The target, a phage protein, had this sequence: MLAEQAKRLARINRAALLKSKKKTYKYVKKRIVSSVEIGGSFVQFNRDEISYEAIKAIYKEGYTLQLSNEYGTTILTVIWE

The starting binder, an antibody Fv, had this sequence: VH: QVQLVQSGAEVKKPGESVKVSCKASGYTFTRYAIHWVRQAPGQGLEWMGWIHPGNGFTQYNEKFKGRVTITADKSTSTAYMELSSLRSEDTAVYYCARRRRASIYWGQGTTVTVSS VL: DIQMTQSPSSLSASVGDRVTITCKASQNFFLEIAWYQQKPGKAPKLLISSTSTLQSGVPSRFSGSGSGTDFTLTISSLQPEDFATYFCQQDYFNILTFGQGTKVEIK

The prefixes H: and L: mark the binder's heavy and light chains, each numbered sequentially, and residues without a prefix are the target's. Every structure and binding outcome here came from computation, and none from an experiment.

The site spanned helix and strands. On the helical side, CDR-L1 met Tyr52 and Tyr59, while H:Arg99 and L:Asp91 hydrogen-bonded to Tyr59. On the strands, CDR-H2 covered Phe42, Thr64, Gln66 and Ile79. Between them, L:Phe93 of CDR-L3 sat against Ile55, Leu65, Gln66, Leu67 and Leu76. Each variant was made from, and compared with, the best design so far, called the incumbent.

The first variant was H:Y32P/H:H52N/H:T58I/L:E32R. H:His52 had rested on Thr64, Ile79 and Glu81, and L:Glu32 on Tyr59, while H:Tyr32 grazed Gly62 and H:Thr58 grazed Gln66. Carrying these mutations, the binder was greatly impaired in predicted binding relative to the starting design. It could not be placed reliably on the target, so no new contacts were available to explain why.

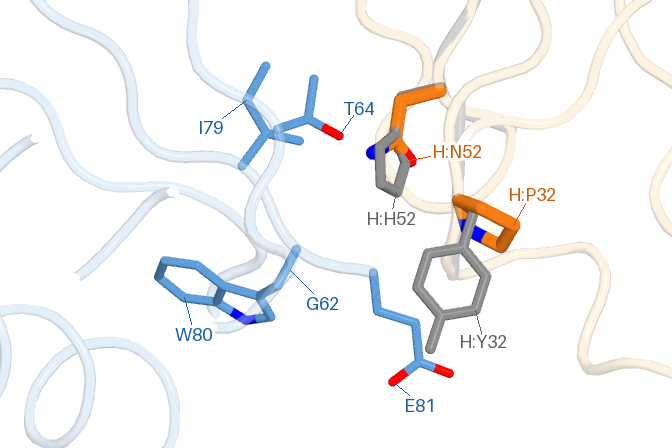
H:H52N/H:Y32P overlaid on the earlier pose near Gly62, Thr64, Ile79 and Glu81, with old side chains gray, new ones orange and target residues blue. Only one of the repeated predictions is pictured each time, with dashes for its possible hydrogen bonds; the text follows the consensus of the predictions, so the two can differ.

L:Y92F/L:N94Y altered CDR-L3, where L:Tyr92 had contacted Leu67 and L:Asn94 had contacted Thr64. With this pair in place, modelled binding was far weaker than for the incumbent. The binding geometry was uncertain, and either the missing hydroxyl or the added bulk could have been responsible.

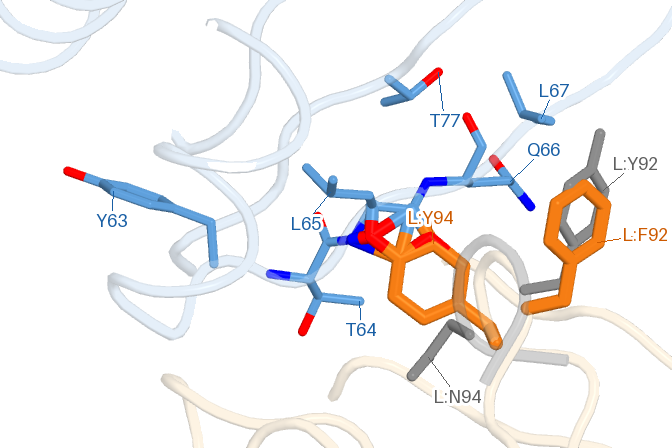
L:N94Y/L:Y92F beside the target stretch from Tyr63 to Leu67.

L:F29I/L:Y92F combined the same hydroxyl removal beside Leu67 with replacement of L:Phe29, which had leaned on Tyr52. One would have expected this variant to bind much more weakly than the incumbent. No dependable complex emerged. The recurrence of L:Y92F suggested that the hydroxyl mattered, although that mutation was never tried alone.

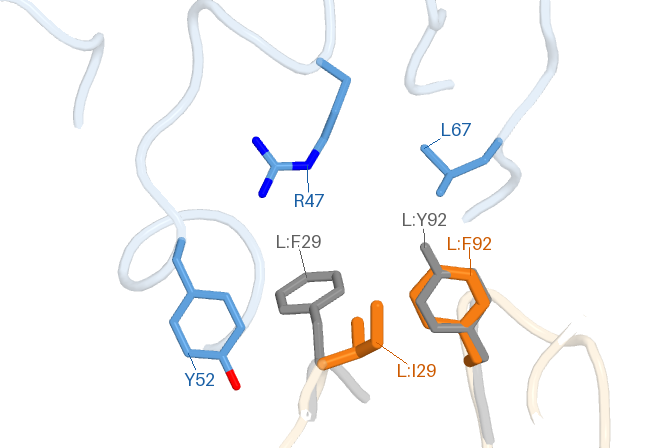
L:Y92F/L:F29I with Arg47, Tyr52 and Leu67.

H:R101E/H:A102V changed CDR-H3. H:Arg101 had lain along Lys60, Glu61 and Gly62, hydrogen-bonding to the Lys60 backbone, whereas H:Ala102 had no lasting contact. In this variant, the predicted interaction was strengthened, and it became the incumbent.

H:Glu101 only skimmed the target, but H:Val102 settled against Tyr59 and Lys60. H:Arg99 traded its hydrogen bond to Tyr59 for one to the Tyr63 backbone, while H:Trp50 left Thr64 and H:Phe57 left Thr77. The gain may have come from valine's extra nonpolar surface, from removing a positive charge near Lys60, or from both.

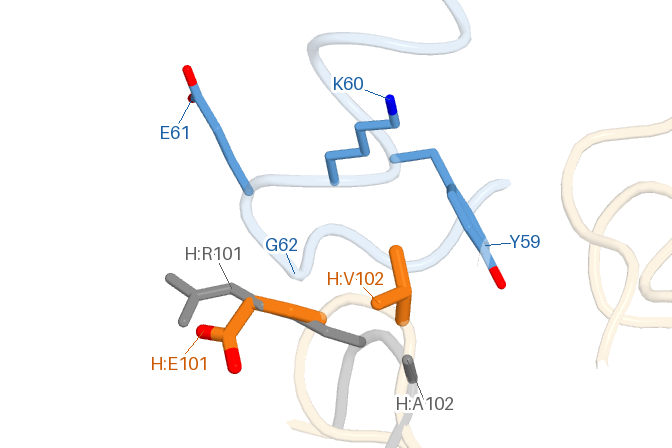
H:R101E/H:A102V with Tyr59, Lys60, Glu61 and Gly62.

H:Y32S/L:F30I removed two aromatic rings. H:Tyr32 had brushed Gly62, and L:Phe30 had hydrogen-bonded to Tyr52 through its own backbone. This variant was predicted to bind more tightly than the incumbent, and both mutations were carried forward. L:Ile30 kept the backbone bond, H:Ser32 had no persistent contact, and L:Leu31 lost a contact with Leu65. Neither ring appeared necessary, but the contacts did not explain the improvement.

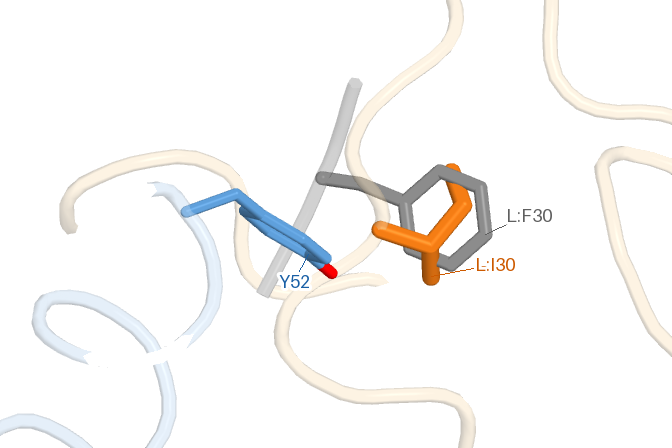
L:F30I next to Tyr52.

In H:R31K/H:F57I/L:I30L/L:F93I, isoleucines replaced the ring of H:Phe57, on Phe42 and Ile79, and that of L:Phe93, in the hydrophobic patch around Leu67. H:Arg31 had grazed Trp80, and L:Ile30 had bonded to Tyr52. Carrying this set, the binder was severely impaired in computed binding relative to the incumbent, and its position was unresolved. Branched side chains plausibly could not cover the surface that the flat rings had.

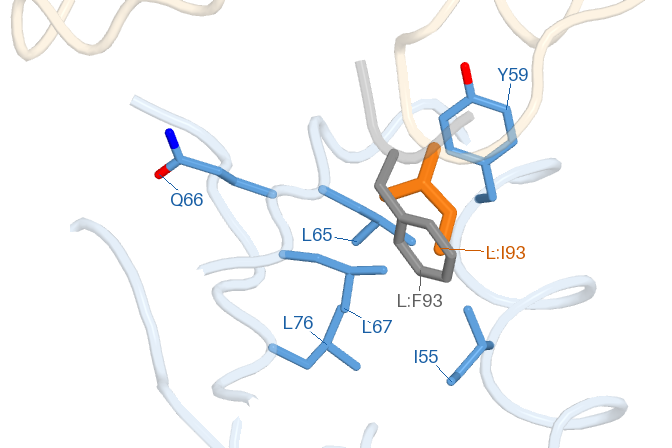
L:F93I among Ile55, Leu65, Leu67 and Leu76.

H:N55D/H:F57V/L:L31W/L:E32Q involved both sides of the site. H:Asn55 had touched Glu81, H:Phe57 had covered Phe42 and Ile79, and L:Leu31 and L:Glu32 had met Tyr59, the leucine also reaching Lys56. With these mutations in place, predicted binding was much weaker than for the incumbent. Without a trustworthy structure, repulsion from Glu81, lost ring packing and crowding by tryptophan all remained conjectures.

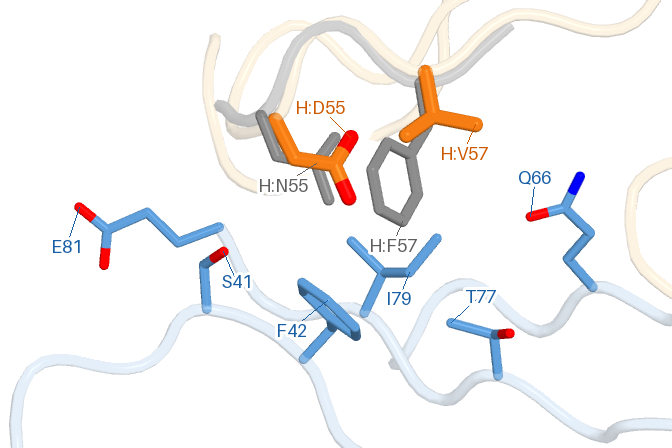
H:N55D/H:F57V overlaid on the earlier pose near Phe42, Ile79 and Glu81.

H:V102I/L:L31M exchanged one nonpolar residue for another at each position. In the incumbent, H:Val102 touched Tyr59 only lightly, and L:Leu31 lay against Lys56 and Tyr59. One would have expected this variant to bind more weakly than the incumbent. H:Ile102 made no stable contact, L:Met31 met Ile55 and Tyr59, and H:Arg99 switched from the Tyr63 backbone back to Tyr59. The altered shapes may have nudged CDR-H3 out of a better arrangement.

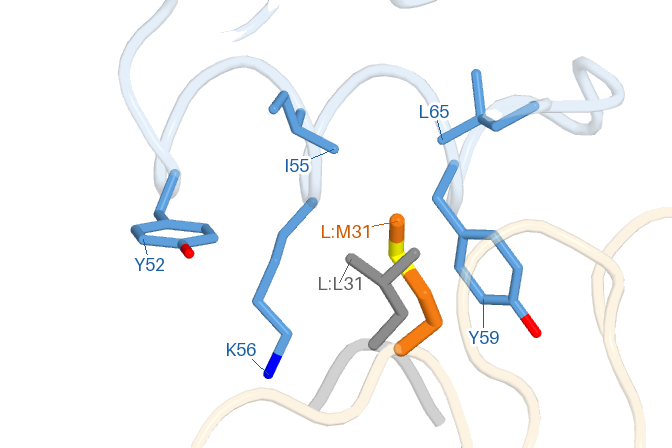
L:L31M with Ile55, Lys56 and Tyr59.

H:N55D/H:F57S/L:L31D/L:N94S introduced small polar side chains. The outgoing heavy-chain residues had contacted Glu81, Phe42 and Ile79, and the light-chain ones Lys56, Tyr59 and Thr64. In this variant, the modelled interaction was greatly weakened relative to the incumbent.

Yet new polar contacts formed. H:Asp55 bonded backbone to backbone with Glu81, L:Ser94 bonded to the Leu65 backbone, and L:Asp31 made a hydrogen bond to Tyr52 and a salt bridge with Lys56. However, H:Ser57 hardly reached Ile79, H:Arg99 lost a bond to the Tyr59 backbone, and the backbone bond to Tyr52 passed from L:Ile30 to L:Phe29, which stopped packing there. Polar groups must shed water to pair up, so the new bonds probably could not repay the lost hydrophobic contact.

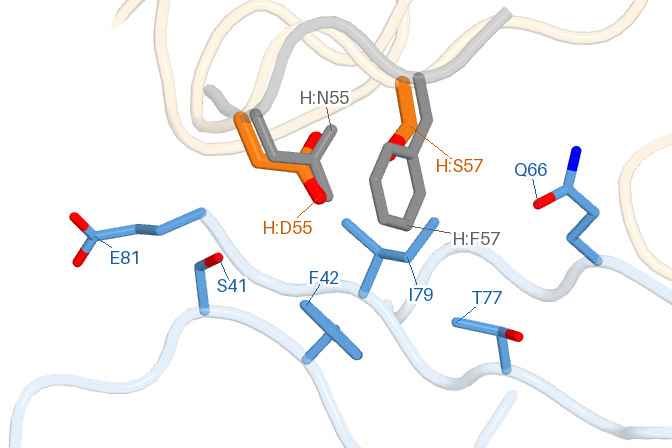
H:N55D/H:F57S with Phe42, Ile79 and Glu81.

H:A33Q/L:F93L enlarged H:Ala33, which had just reached Thr64, and put leucine where L:Phe93 had met the hydrophobic patch. This variant was predicted to bind far less tightly than the incumbent, with no reliable placement. Leucine may have fitted the patch poorly, although crowding by the glutamine was also possible.

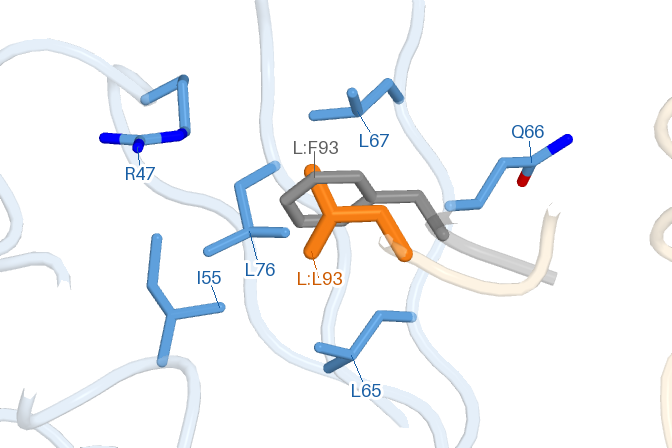
L:F93L among Ile55, Leu65, Leu67 and Leu76.

H:H52S/H:F57N/L:D91L/L:F93L included that leucine again. It also replaced both H:His52 and H:Phe57, the rings flanking Ile79, and L:Asp91, a hydrogen-bond partner of Tyr59. Carrying these mutations, the binder was heavily impaired in predicted binding compared with the incumbent. No convincing complex was obtained, and too many contacts had been altered to single out a cause.

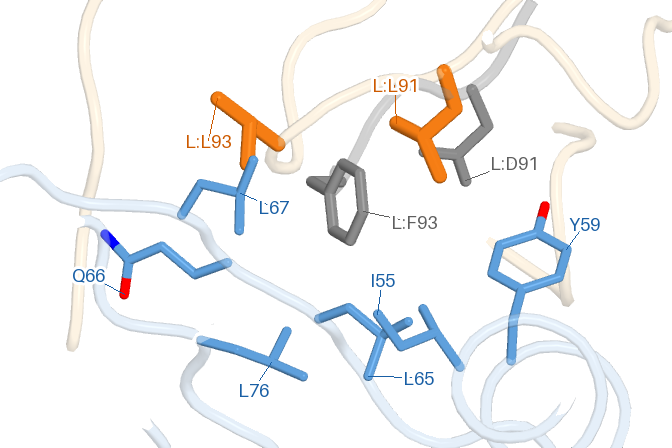
L:F93L/L:D91L overlaid on the earlier pose near Ile55, Tyr59 and Leu67.

H:G54I/H:E101T/L:D91L/L:Y92L substituted leucines for L:Asp91, at Tyr59, and L:Tyr92, at Leu67. H:Gly54 had brushed Glu81, and H:Glu101 had brushed Lys60 and Gly62. With this set in place, computed binding was far weaker than for the incumbent. The geometry was undetermined, but leucine's side chain cannot hydrogen-bond to Tyr59, which may have contributed.

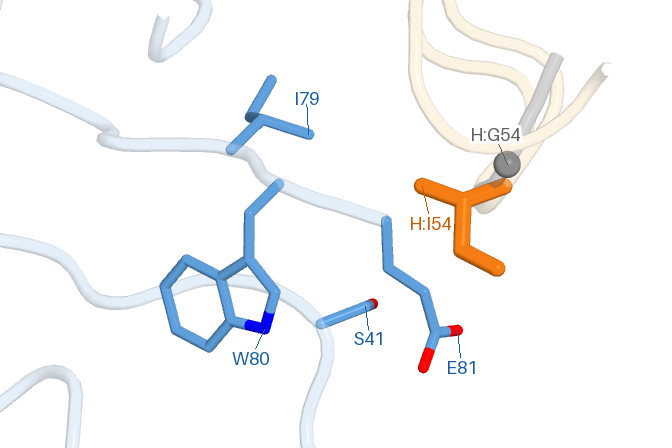
H:G54I near Ser41, Ile79, Trp80 and Glu81.

H:R31G/L:E32N removed two charges, those of H:Arg31 at the fringe of Trp80 and L:Glu32 against Tyr59. One would have expected this variant to bind about as tightly as the incumbent, which was retained. H:Gly31 still grazed Trp80, L:Asn32 kept the Tyr59 contact and added a hydrogen bond, and L:Phe29 reached Ile55. Neither charge seemed essential, unless a gain and a loss had cancelled.

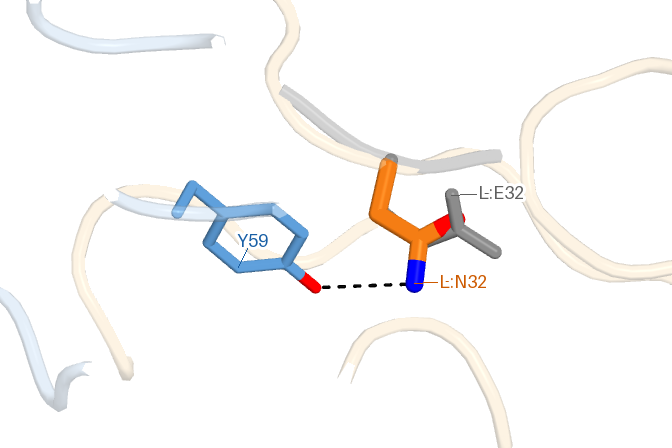
L:E32N beside Tyr59.

H:I104Y/L:F29Y/L:I33E/L:F93Y added hydroxyls to L:Phe29, on Tyr52, and L:Phe93, in the hydrophobic patch. Neither isoleucine had been in regular contact with the target. In this variant, the predicted interaction was strengthened, making it the new incumbent.

L:Tyr93 preserved the ring's contacts while also touching and hydrogen-bonding to Arg47. L:Tyr29 stayed on Tyr52, H:Tyr104 skimmed Tyr59, and L:Glu33 had no lasting contact. H:Val102 now pressed against Tyr59 and Lys60, and L:Leu31 against Ile55. Adding a polar bond without giving up packing was a likely benefit, though no single mutation could be credited.

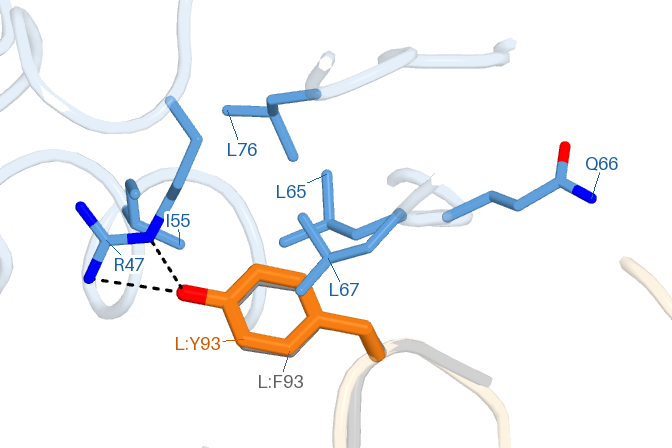
L:F93Y with Arg47, Ile55, Leu65, Leu67 and Leu76.

H:G54L/H:F57W/L:L31V/L:D91W enlarged H:Gly54 near Glu81, H:Phe57 on Phe42 and Ile79, and L:Asp91 at Tyr59. It also shortened L:Leu31, which had touched Ile55, Tyr59 and Leu65. This variant was predicted to bind much less tightly than the incumbent. It had no well-defined position on the target, so overcrowding and loss of the aspartate's hydrogen bond were only possible explanations.

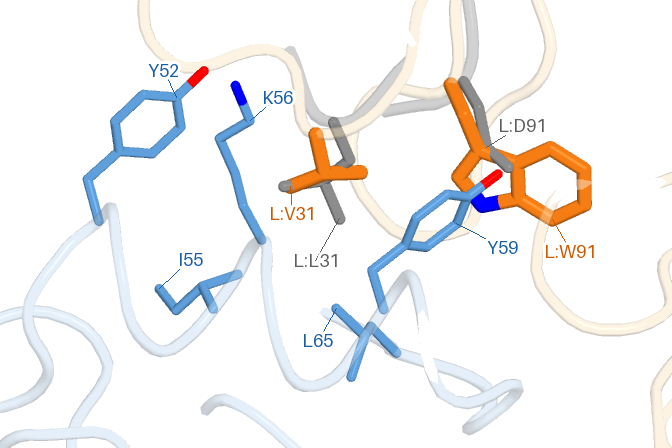
L:L31V/L:D91W with Ile55, Tyr59 and Leu65.

H:N55T/L:Y29I/L:I30Y/L:Y93F replaced H:Asn55, by then bonded to the Glu81 backbone, and L:Tyr93, bonded to Arg47, along with two neighbors of Tyr52. Carrying these mutations, the binder was greatly impaired in modelled binding relative to the incumbent.

L:Ile29 and L:Tyr30 maintained the Tyr52 contacts. H:Thr55 left Glu81 for Ile79, and L:Phe93 held only Ile55, Leu67 and Leu76. H:Phe57 gained Thr77, while H:Val102 lost Lys60. The result was consistent with a role for the hydrogen bonds to Arg47 and Glu81, without separating them.

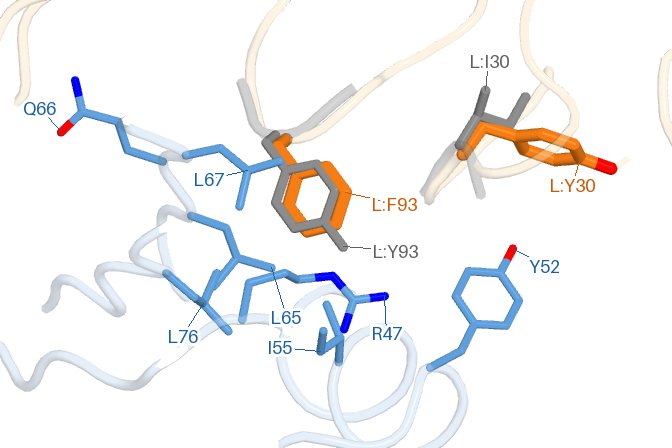
L:Y93F/L:I30Y with Arg47, Tyr52, Ile55 and Leu67.

H:T58I/L:D91K changed H:Thr58, at the edge of Gln66, and reversed the charge of L:Asp91, which had hydrogen-bonded to Tyr59. With this pair in place, predicted binding was far weaker than for the incumbent.

H:Ile58 still grazed Gln66, and L:Lys91 touched Tyr59 without bonding to it. L:Glu32 gained a hydrogen bond to Tyr59, L:Asn94 gained a backbone bond with Leu65, and H:Phe57 reached Thr77. However, H:Val102 came away from Tyr59 and Lys60, and L:Leu31 from Ile55. The long, positive lysine was the likelier cause, perhaps by disturbing the packing along the helix.

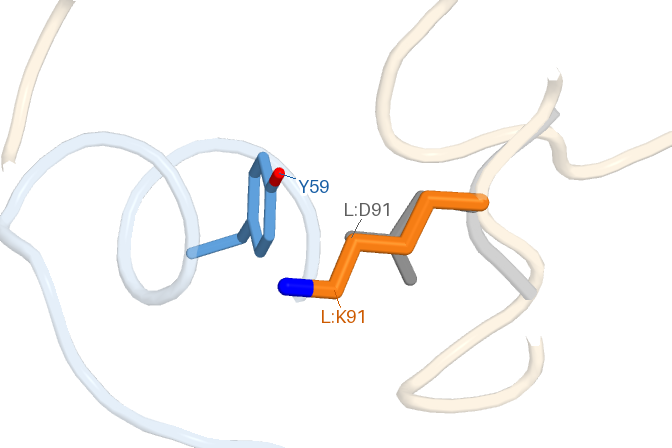
L:D91K beside Tyr59.

The best design overall carried H:Y32S/H:R101E/H:A102V/H:I104Y/L:F29Y/L:F30I/L:I33E/L:F93Y. Its interface was modelled with confidence, and it was predicted to bind far more tightly than the starting design.

Its sequence was: VH: QVQLVQSGAEVKKPGESVKVSCKASGYTFTRSAIHWVRQAPGQGLEWMGWIHPGNGFTQYNEKFKGRVTITADKSTSTAYMELSSLRSEDTAVYYCARRREVSYYWGQGTTVTVSS VL: DIQMTQSPSSLSASVGDRVTITCKASQNYILEEAWYQQKPGKAPKLLISSTSTLQSGVPSRFSGSGSGTDFTLTISSLQPEDFATYFCQQDYYNILTFGQGTKVEIK

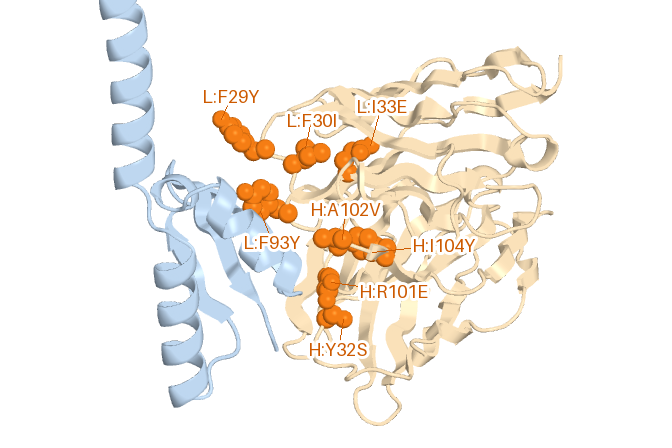
The whole final complex, with the target pale blue, the binder pale orange and side chains that differed from the start as orange spheres.

Taken together, the predictions favored an aromatic ring at L:93 against Ile55, Leu65, Leu67 and Leu76, preferably a tyrosine able to reach Arg47. Around Tyr59, they favored a short hydrogen-bond acceptor, aspartate, at L:91, with leucine at L:31 and a compact valine at H:102, beside glutamate at H:101. H:Arg99 supplied bonds to the target backbone. On the strands, the preferred design kept the rings of H:Trp50, H:His52, H:Phe57 and L:Tyr92, with H:Asn55 bonding to Glu81. Tyr52 was held by a ring at L:29 and by the backbone at L:30, where the side chain could vary. H:31, H:32 and L:32 also accepted smaller residues.

Because the mutations came in groups, the warnings about individual positions remained inferences. The predictions disfavored variants with aliphatic residues at L:93, replacements for L:Asp91, L:Tyr92 or H:Phe57, or new polar bonds gained at the expense of hydrophobic packing.